Client: The target is allophycocyanin subunit alpha-B: MPLSERAQQLIPKARIISFANWPYQQAAIAVWQQADDQTRYLSDSDLDTIVNLEPDLLVSIQQARKLRHNANIIVDNARQALLSQFPTIFQPGGALHPPYRAEACWRDFWNFLRCITYGVAGQQIPYTSAEGLENMRLLYQELQVPLGAMISGLEALKQYSLDYFSDSEKTAIAPYFDHLITVMKKF

The starting minibinder is: MKKYILYNSEDAYLNDPDGLNGPKLEFEVDDDDEDFDAEEYMASMGFDFGFYVDEDGEFHKVR

The predicted pose of the binder on its target:
């Protein structure tokens, strides 16, 4: 996809994670920062290191681990829900055609869930940068990302993720998904 | 027609037992598609490792 000059300028600025004002030791923040720099979920070693430094995060880290463990299934379920909801979106003339646009959409869902696992692990809302989110909004406009479909995908991510948790855990975890849904509805 | 196969990193290609780097992406791109640039796509999506398979079955790195 030949990207416009504006899109090329926005891509490096559309990193949405922020650890600003997180009340944790720098050594713990560095673990999250390394994972974000590598665009990956926190490993078991990462999570163990964070808990050793910040023991009060034990329960929320176990919740983030459960989300990570199920992330591929959750994203695949959200993808299938989107395909059912918008059956022509992937056909010629649809917003997620050619197939590499659809694949970018699934990668975005996977990355949104990754960002959510960081916030859950750290008990922090927002886990996002206002500047990074604004740059993502502008990038989505430039790339003509279908916002209705993306919002529906985030709702599906929420539903399928929360299915792994008890009713009380759902109340604690849902706000991390609602944060991104609320933001994207303003895009 | 080229079939692209993209991974988060070379380590994700070789071994990612915990799924930290996500699933590979696979898709075909028509040779006539003037809008597709594989290096730009990989950069925009955060992929550091990828190749395509041509019509003869030969593998080509995207770098």
């Amino acid at each position: 996809m030949p990207l416009s000059e504006r899109a090329q300028q926005l891509i490096p600025k559309a990193r949405i994670i922020s650890f600003a004002n997180w009340p944790y030791q720098q050594a713990a923040i560095a673990v999250w920062q390394q994972a974000d720099d590598q665009t990956r979920y926190l490993s078991d070693s990462d999570l163990d290191t964070i808990v050793n430094l910040e023991p009060d995060l034990l329960v929320s880290i176990q919740q983030a681990r459960k989300l990570r463990h199920n992330a591929n299934i959750i994203v695949d379920n959200a993808r299938q829900a989107l395909l059912s909801q918008f059956p022509t979106i992937f056909q010629p003339g649809g917003a997620l055609h050619p197939p590499y646009r659809a694949e970018a959409c699934w990668r975005d869902f996977w990355n949104f869930l990754r960002c959510i696992t960081y916030g859950v692990a750290g008990q922090q809302i927002p886990y996002t940068s206002a500047e990074g989110l604004e740059n993502m909004r502008l990038l989505y406009q430039e790339l003509q990302v279908p916002l209705g479909a993306m919002i529906s995908g985030l709702e599906a991510l929420k539903q399928y993720s929360l299915d792994y948790f008890s009713d009380s855990e759902k109340t604690a975890i849902a706000p991390y998904f609602d944060h991104l849904i609320t933001v994207m509805k303003k895009f | 027609m080229k079939k692209y196969i993209l991974y988060n990193s070379e380590d994700a290609y070789l071994n990612d037992p915990d799924g930290l780097n996500g699933p590979k992406l696979e898709f075909e791109v028509d040779d006539d598609d003037e809008d597709f640039d594989a290096e730009e796509y990989m950069a925009s999506m955060g992929f550091d490792f990828g190749f395509y398979v041509d019509e003869d079955g030969e593998f080509h790195k995207v770098r």

Consultant: All structures and outcomes here are computed predictions about the interface, not measurements.

Client: What does the binder mutation Asp18Glu do?

Consultant: Asp18 sits in a loop near the target's Asp44, a like charge. The mutation is computed to be strongly favorable and becomes the baseline. Glu18 still neighbors that charge, but packs against target Ser43 and Asp44, hydrogen-bonds to Asp44's backbone and forms a salt bridge with Arg68. Its extra methylene probably supplies the reach.

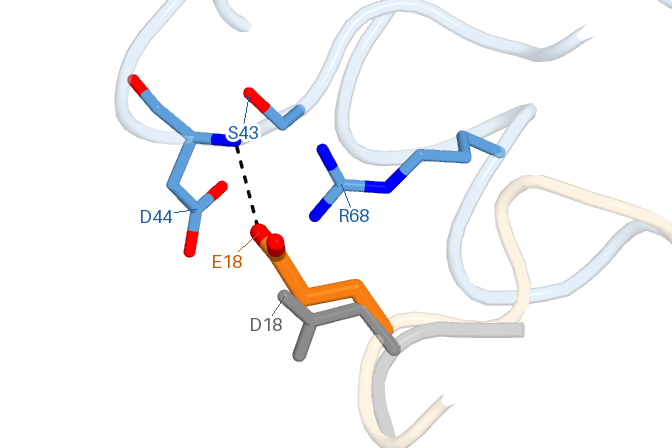
Asp18Glu, with the old side chain gray, the new one orange, and target Ser43, Asp44 and Arg68 blue. Dashes in these pictures mark polar contacts in a single prediction; the text counts only contacts that most of the models share.

Client: And Leu20Phe, in the same loop?

Consultant: Leu20 rests against target Tyr41, Ser43 and Arg68, pairing backbones with that tyrosine. By the model, the variant is far less likely to bind. No reliable pose emerges; perhaps the ring fits poorly.

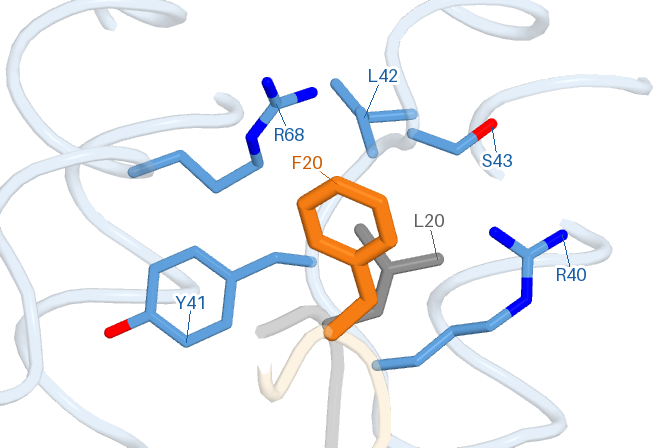
Leu20Phe beside target Tyr41, Ser43 and Arg68.

Client: What about Gly22Ser?

Consultant: This loop glycine grazes target Asn72, Arg107 and Trp110. Serine is computed to be very unfavorable. It makes no steady contact and, despite gains elsewhere, binder Glu18 loses its hold on target Ser43 and Asp44. A side chain here may reshape the loop.

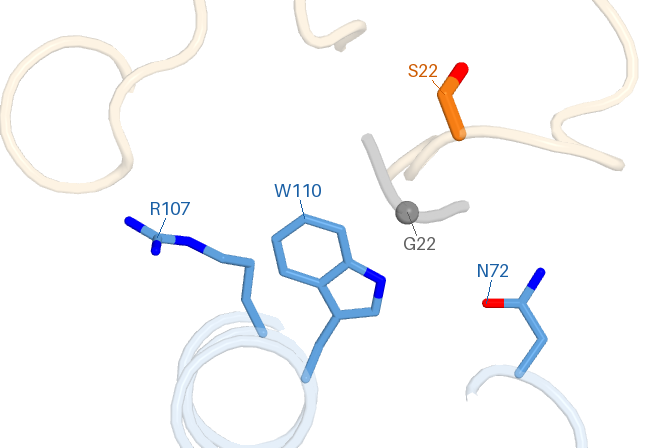
Gly22Ser near target Asn72, Arg107 and Trp110.

Client: How does Leu20Trp fare?

Consultant: Replacing the leucine against target Tyr41, Ser43 and Arg68 makes binding much less likely, by the model. Tryptophan keeps the backbone pairing and reaches target His69, but both it and binder Glu18 lose target Ser43. Its bulk probably displaces the loop.

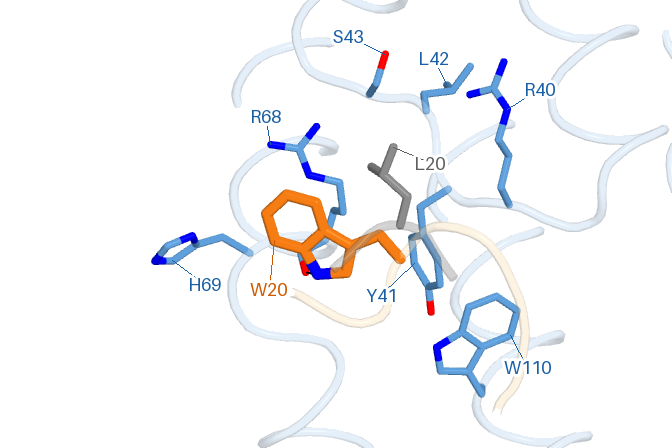
Leu20Trp among target Tyr41, Ser43, Arg68 and His69.

Client: Glu18His together with Asn21Tyr?

Consultant: Glu18 holds the salt bridge to target Arg68, while the loop backbone at Asn21 bonds to target Arg107. The pair is computed to be highly unfavorable, with no dependable pose. Losing the acid could explain it, but neither mutation is isolated.

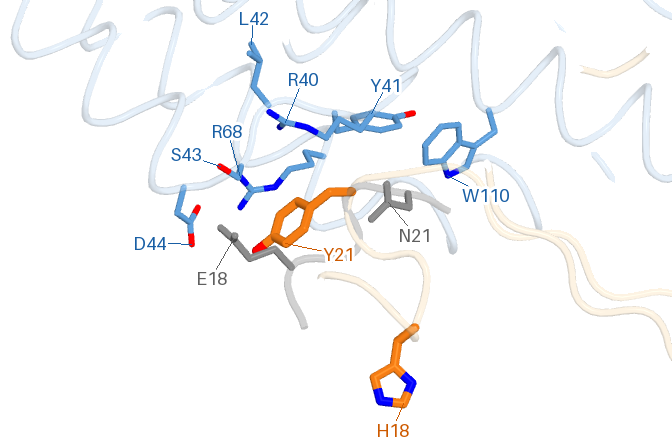
Glu18His and Asn21Tyr with target Arg40, Asp44 and Arg68.

Client: What happens with Glu26Ser?

Consultant: Glu26, on the second strand, only brushes target Glu103. The model makes this variant far less likely to bind and cannot place it confidently. So slight a contact doesn't explain that.

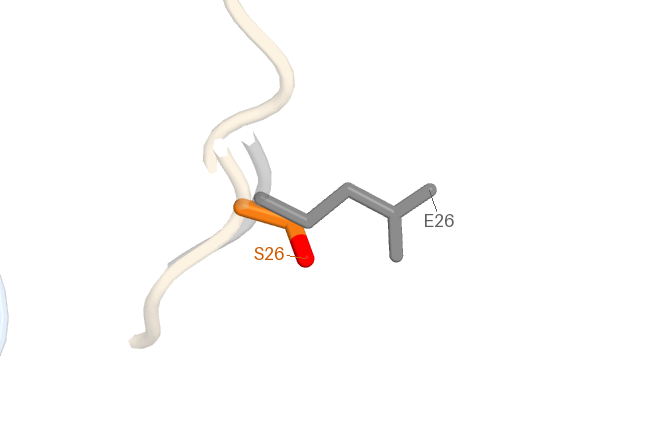
Glu26Ser, with no target residue close enough to draw.

Client: And Leu20Val?

Consultant: Shortening the side chain that meets target Tyr41, Ser43 and Arg68 is computed to be strongly unfavorable. The pose is uncertain; valine may lack the reach to fill leucine's space.

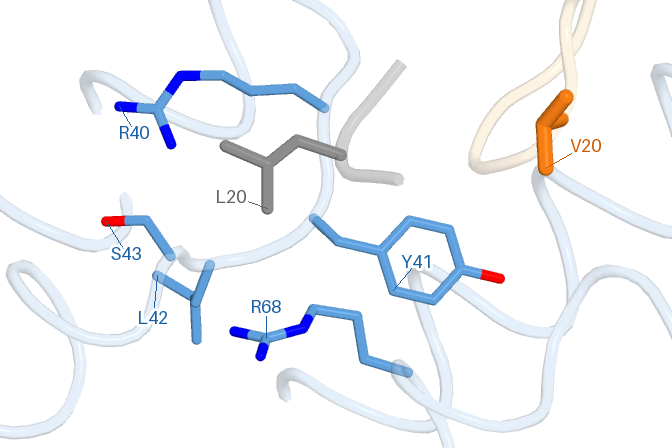
Leu20Val overlaid on the earlier pose, by target Tyr41, Ser43 and Arg68.

Client: What of Leu20Ile with Asp35Ile?

Consultant: Leu20 occupies that same patch, and loop residue Asp35 skims target Pro2 and Tyr100. Binding becomes much less likely, by the model, with no trustworthy placement. Isoleucine matches leucine's size, so branching may matter, though Asp35Ile could also be responsible.

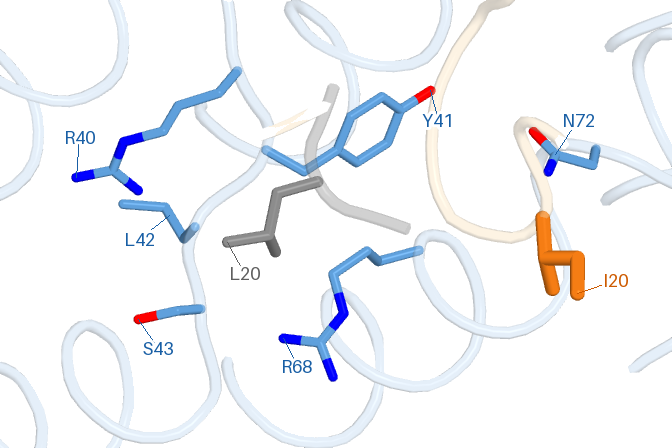
Leu20Ile overlaid on the earlier pose, by target Tyr41, Ser43 and Arg68.

Client: How about Phe27Tyr?

Consultant: Phe27, on the second strand, lies against target Pro99, Tyr100 and Glu103. Tyrosine is computed to be very unfavorable. No convincing pose results, possibly because burying a polar group there is costly.

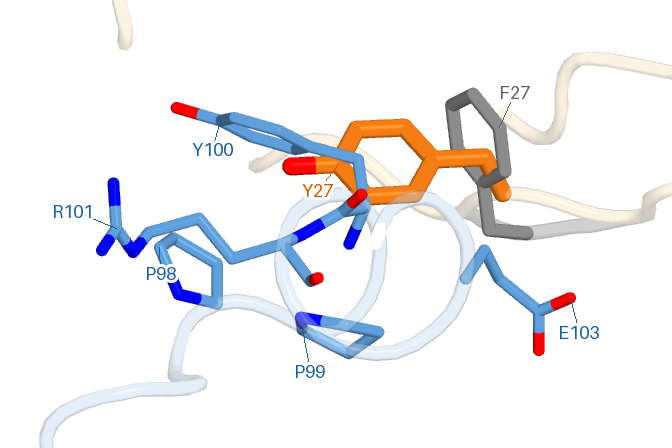
Phe27Tyr overlaid on the earlier pose, by target Pro99, Tyr100 and Glu103.

Client: Asn21Trp plus Phe36Val?

Consultant: Asn21's backbone bonds to target Arg107; Phe36, in another loop, leans on target Tyr100. By the model, this variant is far less likely to bind. Trp21 keeps the bond and adds packing with target Gln38 and Arg40, but Val36 has no steady contact, and binder Asp33 loses its hydrogen bond to target Tyr100. Those losses may outweigh the gain.

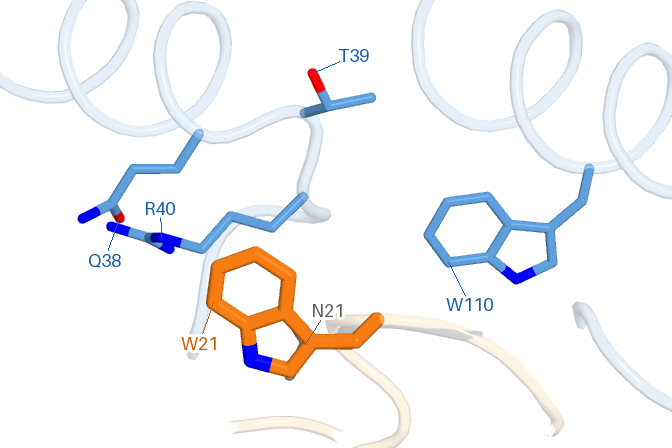
Asn21Trp near target Gln38, Thr39 and Arg40.

Client: What about Glu40Asp and Met45Arg, in the second helix?

Consultant: Glu40 touches target Leu3 and hydrogen-bonds to Gln8; Met45 covers target Ala104 and Arg107. Together the mutations are computed to be highly unfavorable, leaving the pose unresolved. A shorter acid or repulsion between arginines might be the cause.

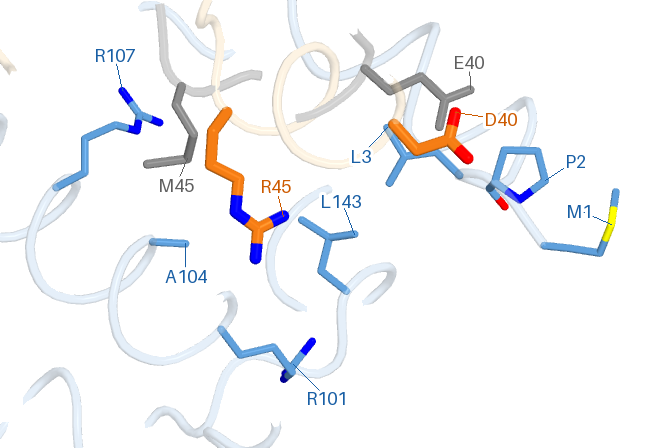
Glu40Asp and Met45Arg with target Leu3, Ala104 and Arg107.

Client: And the trial of Asn8Phe with Leu20Pro?

Consultant: Loop residue Asn8 hydrogen-bonds to target Gln38's backbone and Arg107, while Leu20 pairs backbones with target Tyr41. The model finds binding much less likely and offers no firm pose. Phenylalanine lacks a polar side chain and proline a backbone NH, so either could break hydrogen bonds.

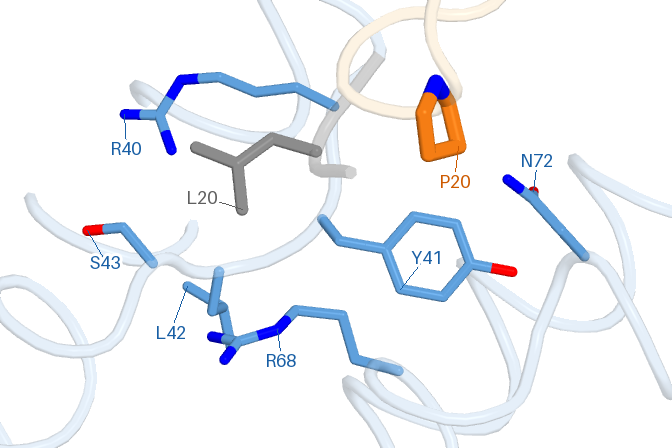
Leu20Pro overlaid on the earlier pose, by target Tyr41, Ser43 and Arg68.

Client: Phe36Ala with Ala43Tyr?

Consultant: Phe36 contacts target Tyr100, and helical Ala43 just reaches target Ile11. This combination is computed to be strongly unfavorable. Neither new residue keeps a steady contact, and binder Asp33 and Tyr41 lose hydrogen bonds to target Tyr100. The phenyl ring may brace that cluster, though it never changes alone.

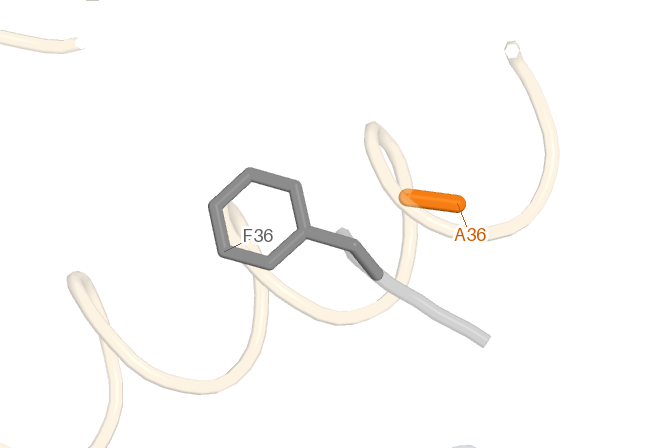
Phe36Ala, with the old binder overlaid on the new pose and no target residue near enough to draw.

Client: How do Asn21Tyr and Ser44Ala fare?

Consultant: Asn21 has its backbone bond to target Arg107, and helical Ser44 sits against target Ile11. By the model, the variant is more likely to bind, and both mutations join the baseline. Tyr21 keeps the bond and packs against target Arg40, while Ala44 lightly touches target Leu3 and Ile11. Binder Asn8 loses its hydrogen bonds to the target, and Leu20 its packing with target Arg68. Aromatic rings suit arginine's flat end, and alanine suits helices, so either mutation might help.

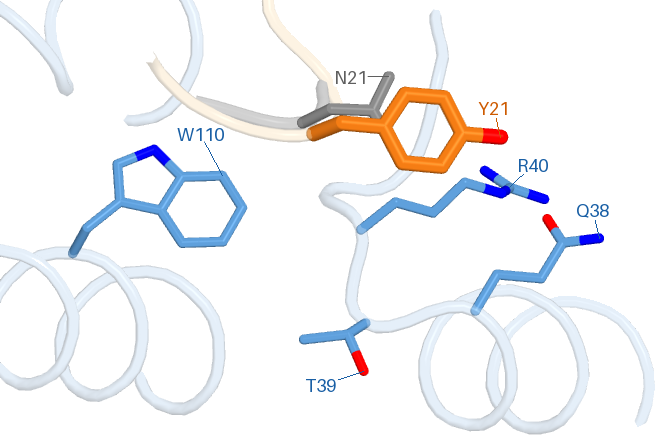
Asn21Tyr near target Gln38, Thr39 and Arg40.

Client: What does Gly22Ala do?

Consultant: Gly22 now grazes target Arg107 and Trp110. Against the new baseline, alanine is computed to be very unfavorable, without a reliable pose. As with serine, the loop may need a conformation that glycine adopts more easily.

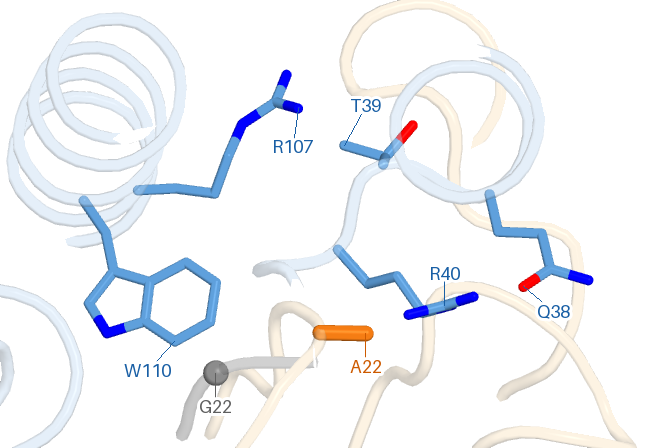
Gly22Ala with target Arg40, Arg107 and Trp110.

Client: And its loop neighbor, Pro23Val?

Consultant: Pro23 makes glancing contact with target Asn72, Arg107 and Trp110. Valine leaves the design far less likely to bind, by the model. Placement is uncertain; proline's rigidity perhaps holds the loop in shape.

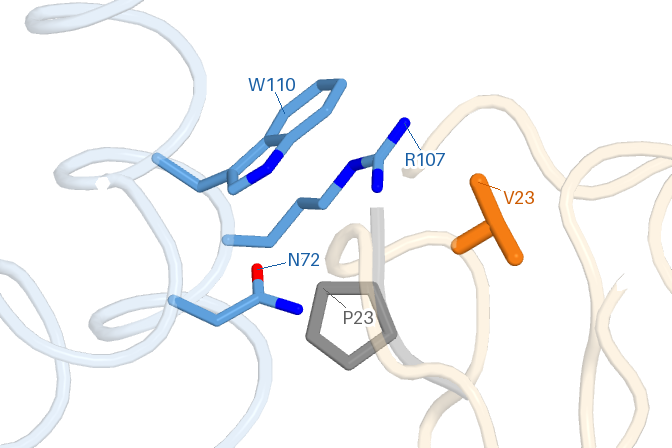
Pro23Val overlaid on the earlier pose, by target Asn72, Arg107 and Trp110.

Client: Phe27Lys with Glu40Pro?

Consultant: Phe27 meets target Pro99, Tyr100 and Glu103, while Glu40 bonds to target Leu3's backbone and Gln8. The pair is computed to be highly unfavorable, with no settled pose. Lysine may sacrifice aromatic packing, and proline may distort the helix.

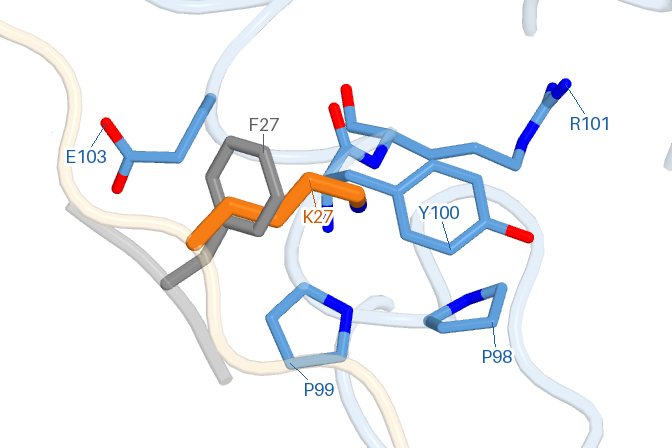
Phe27Lys overlaid on the earlier pose, by target Pro99, Tyr100 and Glu103.

Client: What about Gly19Ile with Tyr41Ile?

Consultant: Loop residue Gly19 brushes target Trp110; the binder's helical Tyr41 packs against target Tyr100 and bonds to its backbone. Binding is much less likely, by the model, and no clear pose appears. Loop crowding or loss of the tyrosine's ring and hydroxyl could account for it.

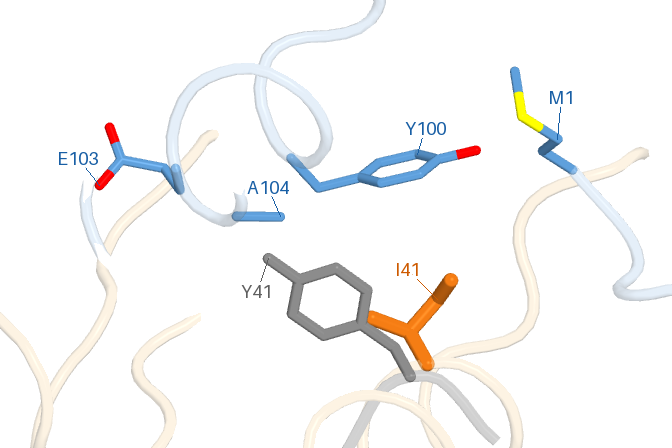
Binder Tyr41Ile near target Tyr100, Glu103 and Ala104.

Client: Which design comes out best?

Consultant: The one carrying Asp18Glu, Asn21Tyr and Ser44Ala, which by the model is far more likely to bind than the start and has a confidently predicted interface: MKKYILYNSEDAYLNDPEGLYGPKLEFEVDDDDEDFDAEEYMAAMGFDFGFYVDEDGEFHKVR

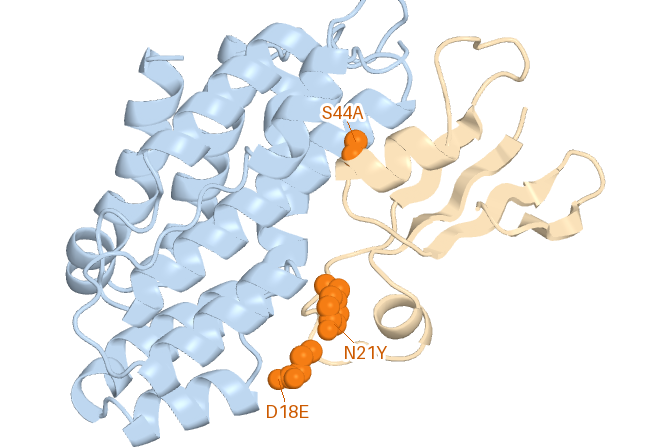
The final complex, target pale blue and binder pale orange, with changed side chains as orange spheres.

Client: So what does this target want from a binder?

Consultant: The predictions favor a loop with glutamate at 18 reaching target Arg68, leucine at 20 against target Tyr41 and Ser43, and glycine and proline at 22 and 23. Tyrosine at 21, against target Arg40, is favored jointly with alanine at 44. Around target Tyr100, they favor keeping binder Phe27, Phe36 and Tyr41, with Asp33 as a hydrogen-bond partner. Binder Glu40 reaches target Leu3 and Gln8, while nonpolar Met45 and Phe47 cover target Arg107. Support for binder positions 36, 40, 41 and 45 comes from paired mutations, and for 33 and 47 from contacts alone.

The predictions disfavor resizing binder Leu20, adding a side chain at 22, putting polar groups at 27, and replacing Pro23 or Glu26 merely because they make little contact.